User: The target is acyl carrier protein from the Terrabacteria group: MDYALAIKSFLEDRFLVTFDEYITEDTDLFKAGVIESKGYLNILKFLQEDLDIEMTDEDLFLNVFVSLSSIIDFIEAKKVNS

The starting minibinder is: SNLEEIRRRVQAYVDYLEREFMPPGLAGMELGEEVRAAIVEPAAEEVHPFYARAYRSIRRALKRAERMLAEEAAAQ

The predicted pose of the binder on its target:
């Protein structure tokens, strides 16, 4: 499965955004107003339930999923260690 | 500080989950933290096990962040 495409499509569809020169892969989506607490929890649910990415307590505490690129990096790190 | 930002975001996640899963008849009541958890966890589980697990984990993260901030303040 192409996890990068899956999460990008999920974000674009769920939050009605298009990644471009104004909202890039590195844009802080909280600061841009694209996501908030409900949206963040929906992203976590998608990662766990649809992509089978297990989220530990430490991941939730230390990991700040603020951009598409940071989410992709997290997914890739988890899949390497599986 | 970065730790204060983490605490603020984690608090917002707790607040959202409590608003989402607290029964309407109890939402305006002043309840203790443990009583709120005892109500919210089963309600969240009934919707989807992910939400109950997330709520427990995020509450632990909030307590951890609060403890770390208190330790920083005491060290000054």
């Amino acid at each position: 499965m192409d996890y990068a495409l899956a999460i990008k499509s999920f974000l674009e569809d769920r939050f009605l955004v298009t990644f471009d020169e104004y909202i890039t892969e590195d844009t802080d989506l909280f600061k841009a107003g694209v996501i908030e607490s409900k949206g963040y929890l929906n992203i976590l649910k998608f990662l766990q339930e649809d992509l089978d990415i297990e989220m530990t307590d430490e991941d939730l505490f230390l990991n700040v999923f603020v951009s598409l690129s940071s989410i992709i990096d997290f997914i890739e790190a988890k899949k390497v260690n599986s | 500080s970065n730790l204060e930002e983490i605490r603020r975001r984690v608090q917002a996640y707790v607040d959202y989950l409590e608003r989402e899963f607290m029964p309407p008849g109890l939402a305006g009541m002043e309840l203790g933290e443990e009583v709120r958890a005892a109500i919210v966890e089963p309600a969240a589980e009934e919707v989807h096990p992910f939400y109950a697990r997330a709520y427990r984990s995020i509450r632990r993260a909030l307590k951890r962040a609060e403890r770390m901030l208190a330790e920083e303040a005491a060290a000054q």

All structures and binding outcomes here are predictions, with no experiment behind them. What happens to binding in the p.Arg64Tyr variant?

Advisor: It likely drops sharply. Arg64, in the binder's third helix, forms a salt bridge with target Glu58 and rests against target Phe61. With tyrosine there, the binder cannot be placed reliably, so the contacts do not reveal the cause. The starting design remains the baseline.

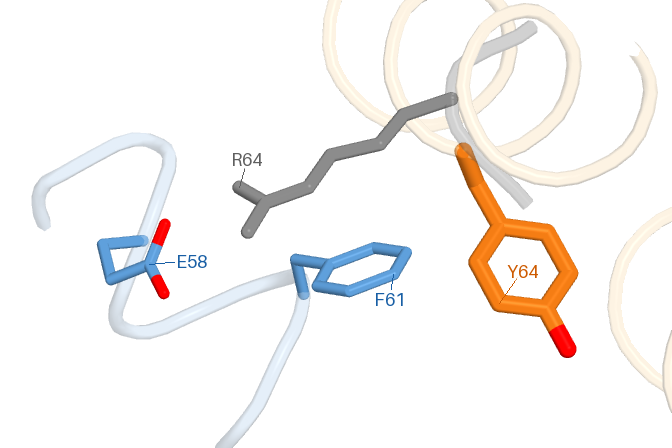
The p.Arg64Tyr variant is laid onto the earlier pose, with the old side chain gray, the new one orange, and target Glu58 and Phe61 blue. Only one of the repeated predictions is pictured each time, with dashes for its possible hydrogen bonds; some don't hold up in repeat predictions, and the text doesn't count them.

User: Label the p.His48Asp variant as a gain, a loss or neutral for binding.

Advisor: A large predicted gain. His48, in a binder loop, lies against target Lys45 and Glu49. Aspartate forms a salt bridge with that lysine, which seems to outweigh having the negative Glu49 nearby. This variant becomes the baseline.

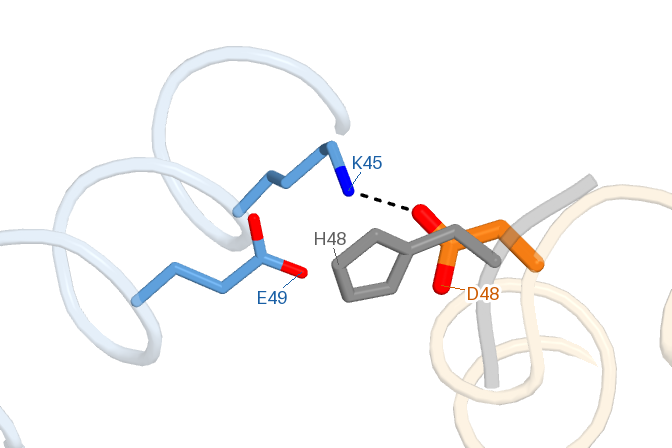
The p.His48Asp change is shown with target Lys45 and Glu49.

User: Evaluate the effect of p.Met68Arg on affinity.

Advisor: Predicted affinity decreases greatly. Met68, in the binder's third helix, leans on target Phe61, whereas arginine finds no lasting partner. A flexible nonpolar side chain probably suits that aromatic ring better than a charged one. The baseline keeps methionine.

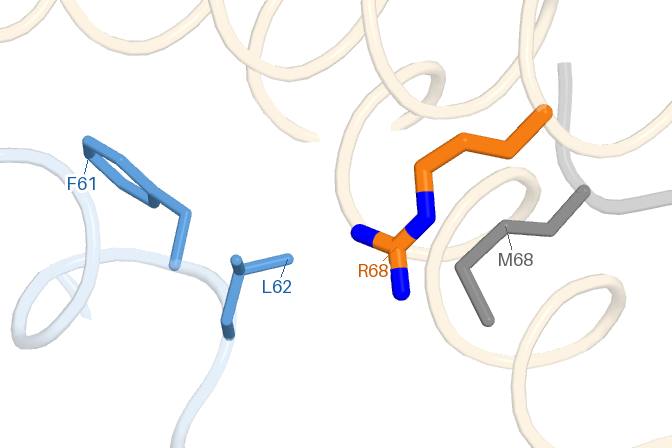
The p.Met68Arg change is shown with target Phe61 and Leu62.

User: What consequence does p.Ala61Val have for binding?

Advisor: Modelled binding becomes stronger. Binder Ala61, in the third helix, touches target Phe61. Valine keeps that contact and reaches target Asp57, while binder Leu3 also comes to meet Phe61. The slightly larger nonpolar group plausibly fills spare room. Val61 joins Asp48 in the baseline.

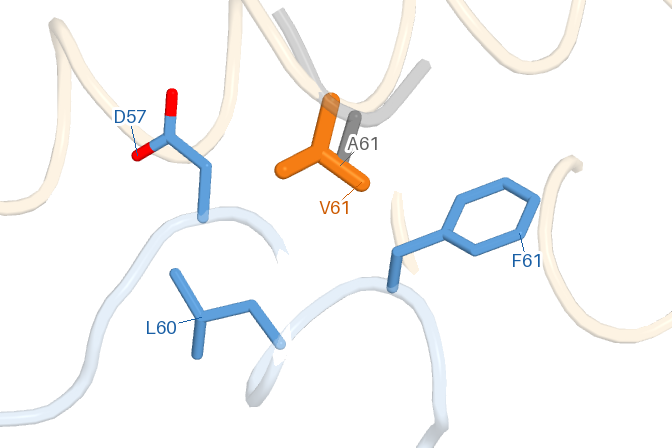
The p.Ala61Val change is shown with target Asp57, Leu60 and Phe61.

User: What would you expect from p.Phe50Ser/p.Arg64Phe?

Advisor: Expect much weaker binding. In the binder's third helix, Phe50 covers target Leu44, Lys45 and Gln48, and Arg64 meets target Glu58 and Phe61. The variant has no trustworthy bound arrangement. Small, polar serine may leave the first patch uncovered, but the two changes cannot be judged separately here. Neither is kept.

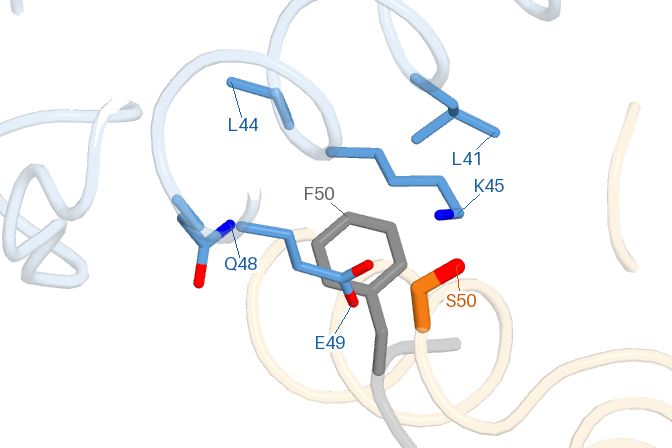
The p.Phe50Ser change is shown with target Leu41, Leu44, Lys45, Gln48 and Glu49.

User: What happens to binding with p.Tyr51Glu?

Advisor: It likely falls a long way. Tyr51, in the binder's third helix, only grazes target Asn42 and Lys45, yet with glutamate the binder's placement becomes uncertain. Such light contacts do not explain the loss, though another negative charge near binder Asp48 may be unfavorable. The baseline stands.

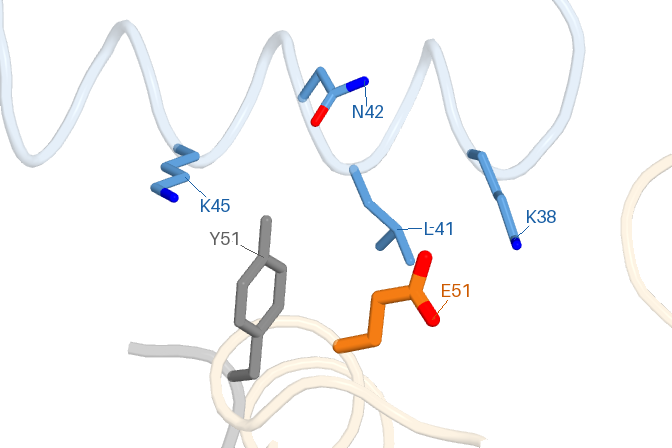
The p.Tyr51Glu change is shown with target Lys38, Leu41, Asn42 and Lys45.

User: Is p.Phe50Trp a gain, a loss or neutral?

Advisor: Neutral, by prediction. Binder Phe50 contacts target Leu44, Lys45 and Gln48. Tryptophan retains these, extends to target Leu41 and Glu49, and hydrogen bonds to Gln48. The extra contacts bring no clear benefit, perhaps because phenylalanine already covers the useful surface. Phe50 stays.

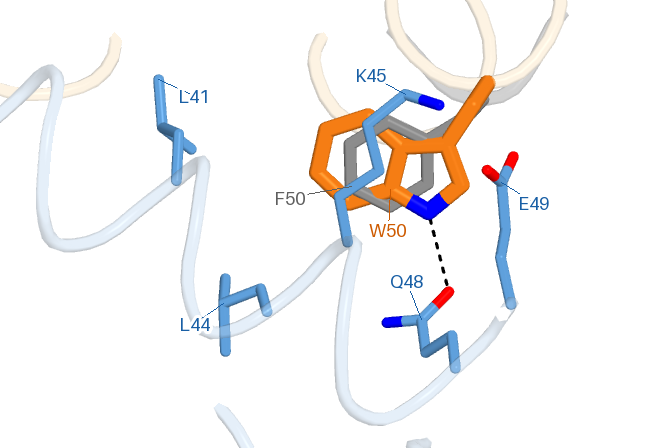
The p.Phe50Trp change is shown with target Leu41, Leu44, Lys45, Gln48 and Glu49.

User: Evaluate the effect of p.Arg9Trp/p.Asp48Asn on affinity.

Advisor: Computed affinity decreases steeply. Arg9, in the binder's first helix, pairs with target Asp28 and lies against target Phe30, while binder Asp48 pairs with target Lys45. Both replacements are uncharged, and no dependable complex emerges. Losing the salt bridges is a plausible cause, although each change's share is unknown. The baseline is unchanged.

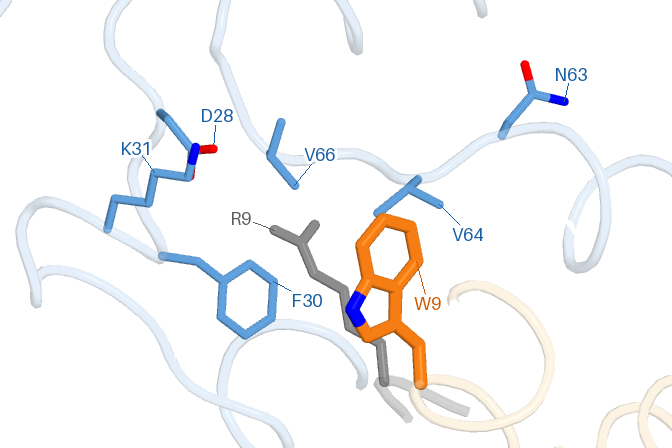
The p.Arg9Trp change is shown with target Asp28, Phe30, Lys31, Asn63, Val64 and Val66.

User: What consequence does p.Asn2Met/p.Tyr13Ile have for binding?

Advisor: Predicted binding becomes much stronger. Both changes lie in the binder's first helix. Asn2 has no stable partner, but methionine reaches target Phe65. Tyr13 touches target Phe30, Ser37 and Tyr40; isoleucine trades Phe30 for target Leu41 and adds a backbone hydrogen bond with Ser37.

Binder Glu5 and Ile6 also gain contact with Phe65, and binder Arg9 hydrogen bonds to the backbone of target Val64. The helix appears to settle more fully onto this nonpolar surface, though neither change can take sole credit. Both enter the baseline.

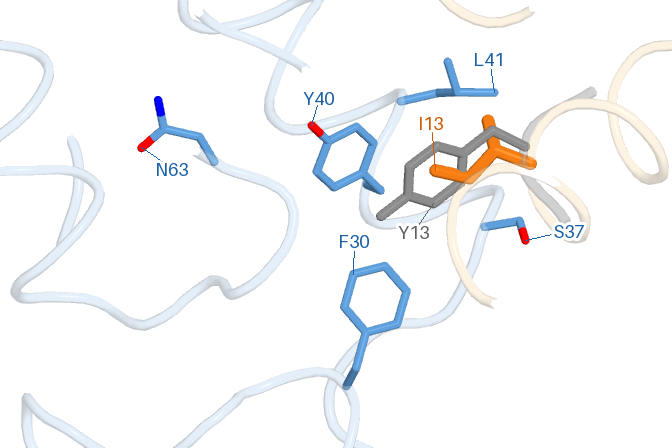
The p.Tyr13Ile change is shown with target Phe30, Ser37, Tyr40, Leu41 and Asn63.

User: What would you expect if p.Ile6Phe/p.Phe50Tyr were applied?

Advisor: Expect far weaker binding. Ile6, in the binder's first helix, nestles against target Phe61, Val64 and Phe65, and phenylalanine loses the last of these. At binder position 50, tyrosine gives up target Leu44 while hydrogen bonding to target Gln48 and the Lys45 backbone.

Binder Val61 gains target Leu60, but binder Met2 and Glu5 leave Phe65, and binder Leu3 leaves Phe61. The bulky ring at position 6 may displace the first helix, although the tyrosine could also contribute. Neither change is kept.

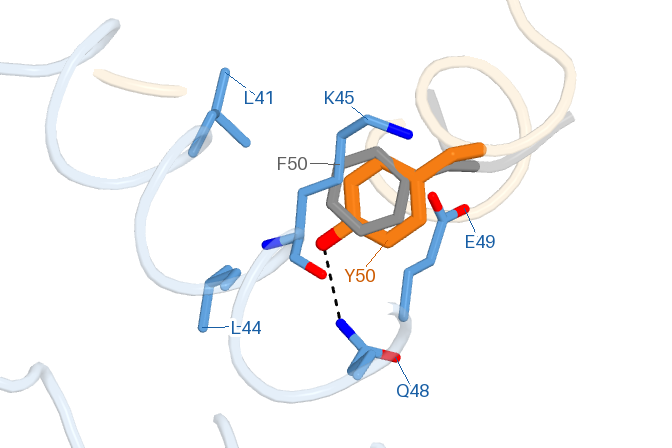
The p.Phe50Tyr change is shown with target Leu41, Leu44, Lys45, Gln48 and Glu49.

User: What happens to binding in the p.Leu3Phe/p.Ala65Tyr variant?

Advisor: It likely goes down a great deal. In the binder's first helix, Leu3 touches target Phe61, but phenylalanine makes no sustained contact. In the third, tyrosine presses on Phe61 where Ala65 only skims it. Binder Arg53 gains a hydrogen bond to the backbone of target Met55, while binder Ile6 loses Phe61 and binder Arg60 loses its packing against target Asp57. Together, the new rings may crowd the space around Phe61. The baseline holds.

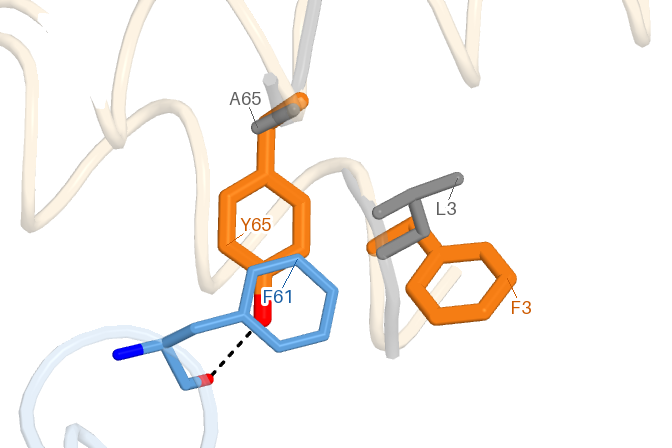
The p.Leu3Phe/p.Ala65Tyr changes are shown with target Phe61.

User: Label p.Ser57Tyr as a gain, a loss or neutral.

Advisor: A predicted loss. Ser57, in the binder's third helix, hydrogen bonds to target Asp57. Tyrosine instead lies across target Thr56 and Asp57. Binder Val61 picks up target Leu60, but binder Arg60 loses its salt bridge to Asp57. A small hydroxyl side chain seems to fit this polar cluster better, and Ser57 stays.

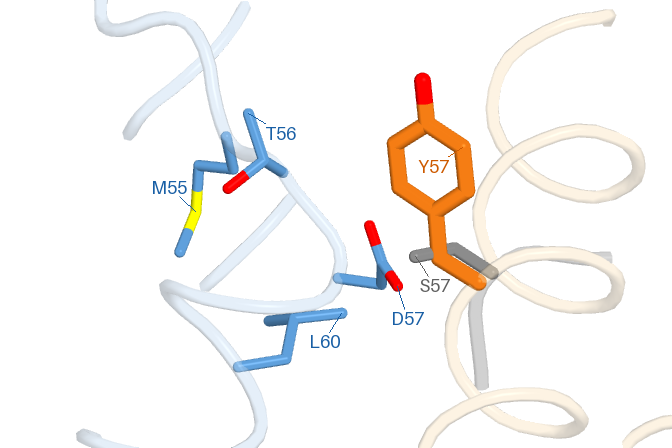
The p.Ser57Tyr change is shown with target Met55, Thr56, Asp57 and Leu60.

User: Evaluate the effect of p.Ile58Val on affinity.

Advisor: No discernible effect is predicted. Ile58, in the binder's third helix, only brushes target Leu41, Leu44 and Leu60, and the shorter valine brushes just Leu60. The lost contacts probably contribute little. The baseline retains isoleucine.

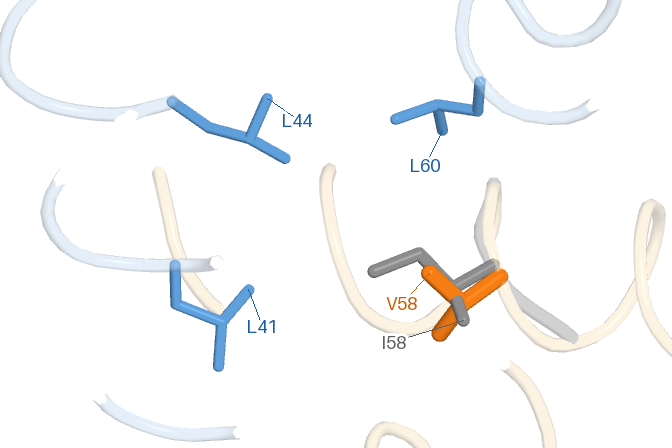
The p.Ile58Val change is shown with target Leu41, Leu44 and Leu60.

User: What consequence does p.Arg64Lys have for binding?

Advisor: Essentially none in the predictions. Like binder Arg64, lysine rests on target Phe61, but it lacks the salt bridge to target Glu58. That suggests the bridge is dispensable in this baseline, which keeps arginine.

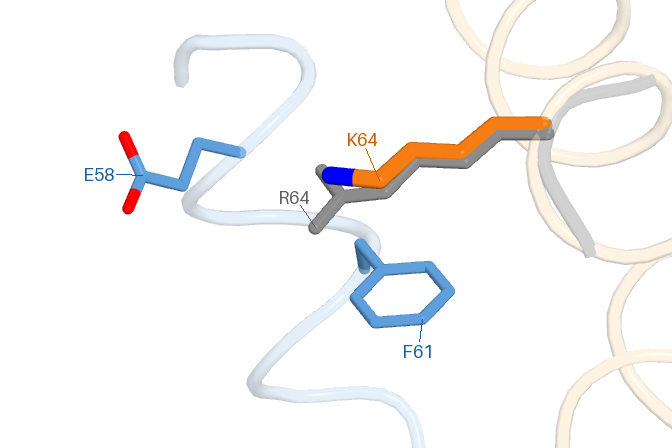
The p.Arg64Lys change is shown with target Glu58 and Phe61.

User: What would you expect from p.Arg9Phe/p.Ile13Tyr?

Advisor: Much weaker binding, most likely. Phenylalanine at binder position 9 still touches target Phe30 and Val64, but loses arginine's other target contacts: the Asp28 salt bridge, the Val64 backbone hydrogen bond and Phe65. Restoring binder Tyr13 keeps target Ser37 and Tyr40 but forfeits target Leu41 and the backbone hydrogen bond with Ser37.

Binder Phe50 and Tyr51 now reach Leu41, while binder Met2, Glu5 and Ile6 all lose Phe65. The pair apparently loosens the first helix's grip, and neither change is carried forward.

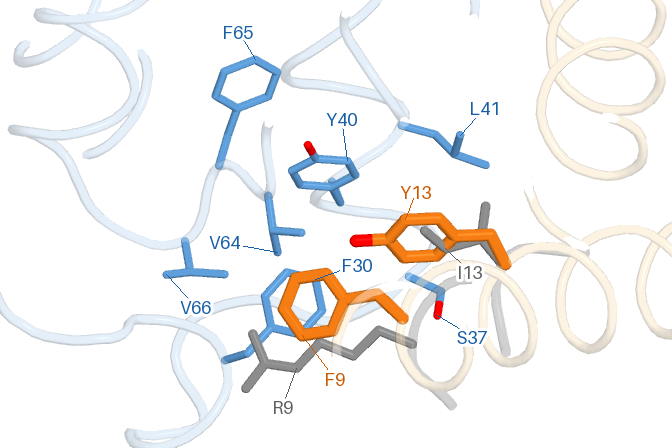
The p.Arg9Phe/p.Ile13Tyr changes are shown with target Phe30, Ser37, Tyr40, Leu41, Val64, Phe65 and Val66.

User: What happens to binding with p.Tyr51Leu?

Advisor: It likely stays put. Binder Tyr51 now has only glancing contact with target Leu41 and Lys45, and leucine has none that persists. The ring seems unnecessary, so the earlier loss with glutamate may reflect its charge. Tyr51 remains in the baseline.

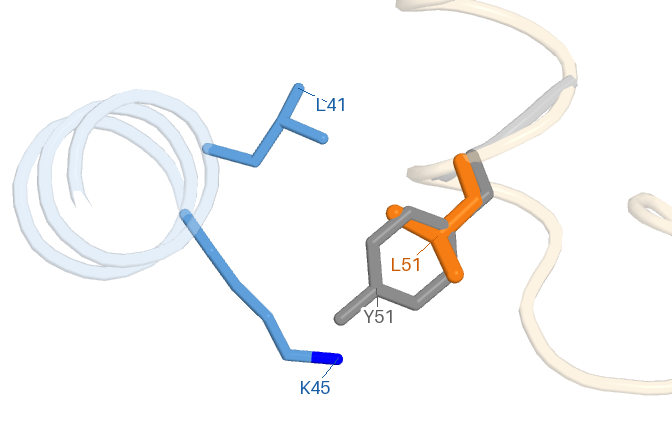
The p.Tyr51Leu change is shown with target Leu41 and Lys45.

User: Is p.Arg64Phe a gain, a loss or neutral?

Advisor: Neutral for predicted binding. Phenylalanine at binder position 64 gives up the salt bridge with target Glu58 and keeps contact with target Phe61, as lysine does. This points toward serine as the problem in p.Phe50Ser/p.Arg64Phe, though the baselines differ. The contacts do not explain why the similar tyrosine fares so poorly in the starting design; its hydroxyl or the different baseline might matter. Arg64 stays.

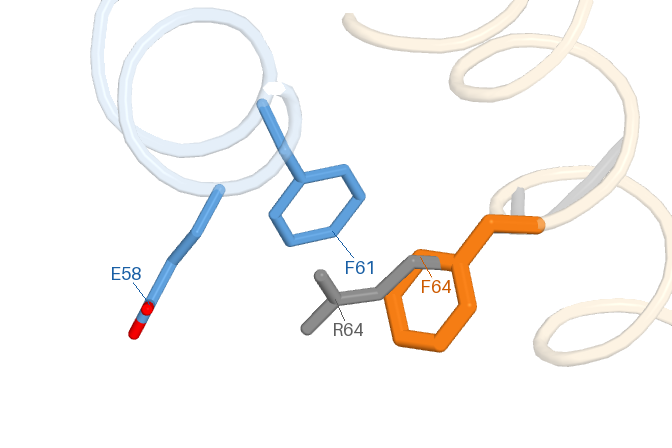
The p.Arg64Phe change is shown with target Glu58 and Phe61.

User: Which design is best overall?

Advisor: The one carrying p.Asn2Met/p.Tyr13Ile/p.His48Asp/p.Ala61Val, which has a confidently modelled interface and far better predicted binding than the start: SMLEEIRRRVQAIVDYLEREFMPPGLAGMELGEEVRAAIVEPAAEEVDPFYARAYRSIRRVLKRAERMLAEEAAAQ

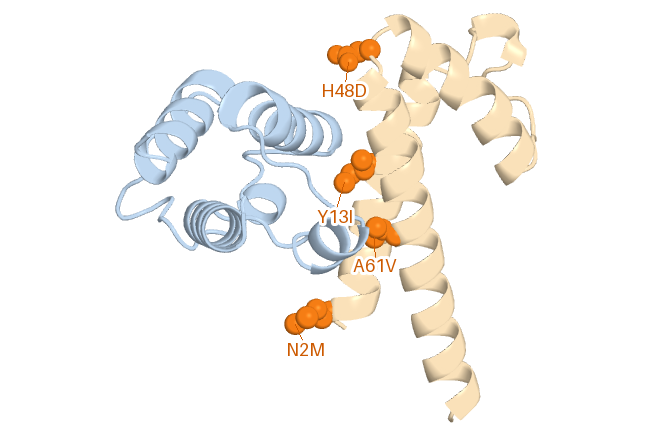
The whole final complex shows the target in pale blue and the binder in pale orange, with side chains that differ from the start as orange spheres.

User: What does this target want from a binder?

Advisor: The predictions favor moderately sized nonpolar side chains around target Phe61, Val64 and Phe65, supplied by binder Met2, Leu3, Ile6, Val61 and Met68. Further along the first helix, binder Ile13, Tyr16 and Leu17 cover the target helix around Ser37 and Leu41, with Ile13 and Met2 supported only as a pair. At binder position 50, phenylalanine or tryptophan suits target Leu44 and Lys45.

They also favor matched polar partners: binder Asp48 for target Lys45, binder Arg9 for target Asp28 and the Val64 backbone, and a small Ser57 with a positive Arg60 on the binder for target Asp57. The best design tolerates leucine at 51, valine at 58, and lysine or phenylalanine at 64.

They disfavor arginine at binder position 68, glutamate at 51, tyrosine at 57 and, at least in the starting design, tyrosine at 64. Variants with new aromatic rings at 3, 6, 9 or 65, or with serine or tyrosine at 50, also fare badly, though each includes a second change. Overall, the predictions favor a snug fit that preserves neighboring contacts over added bulk.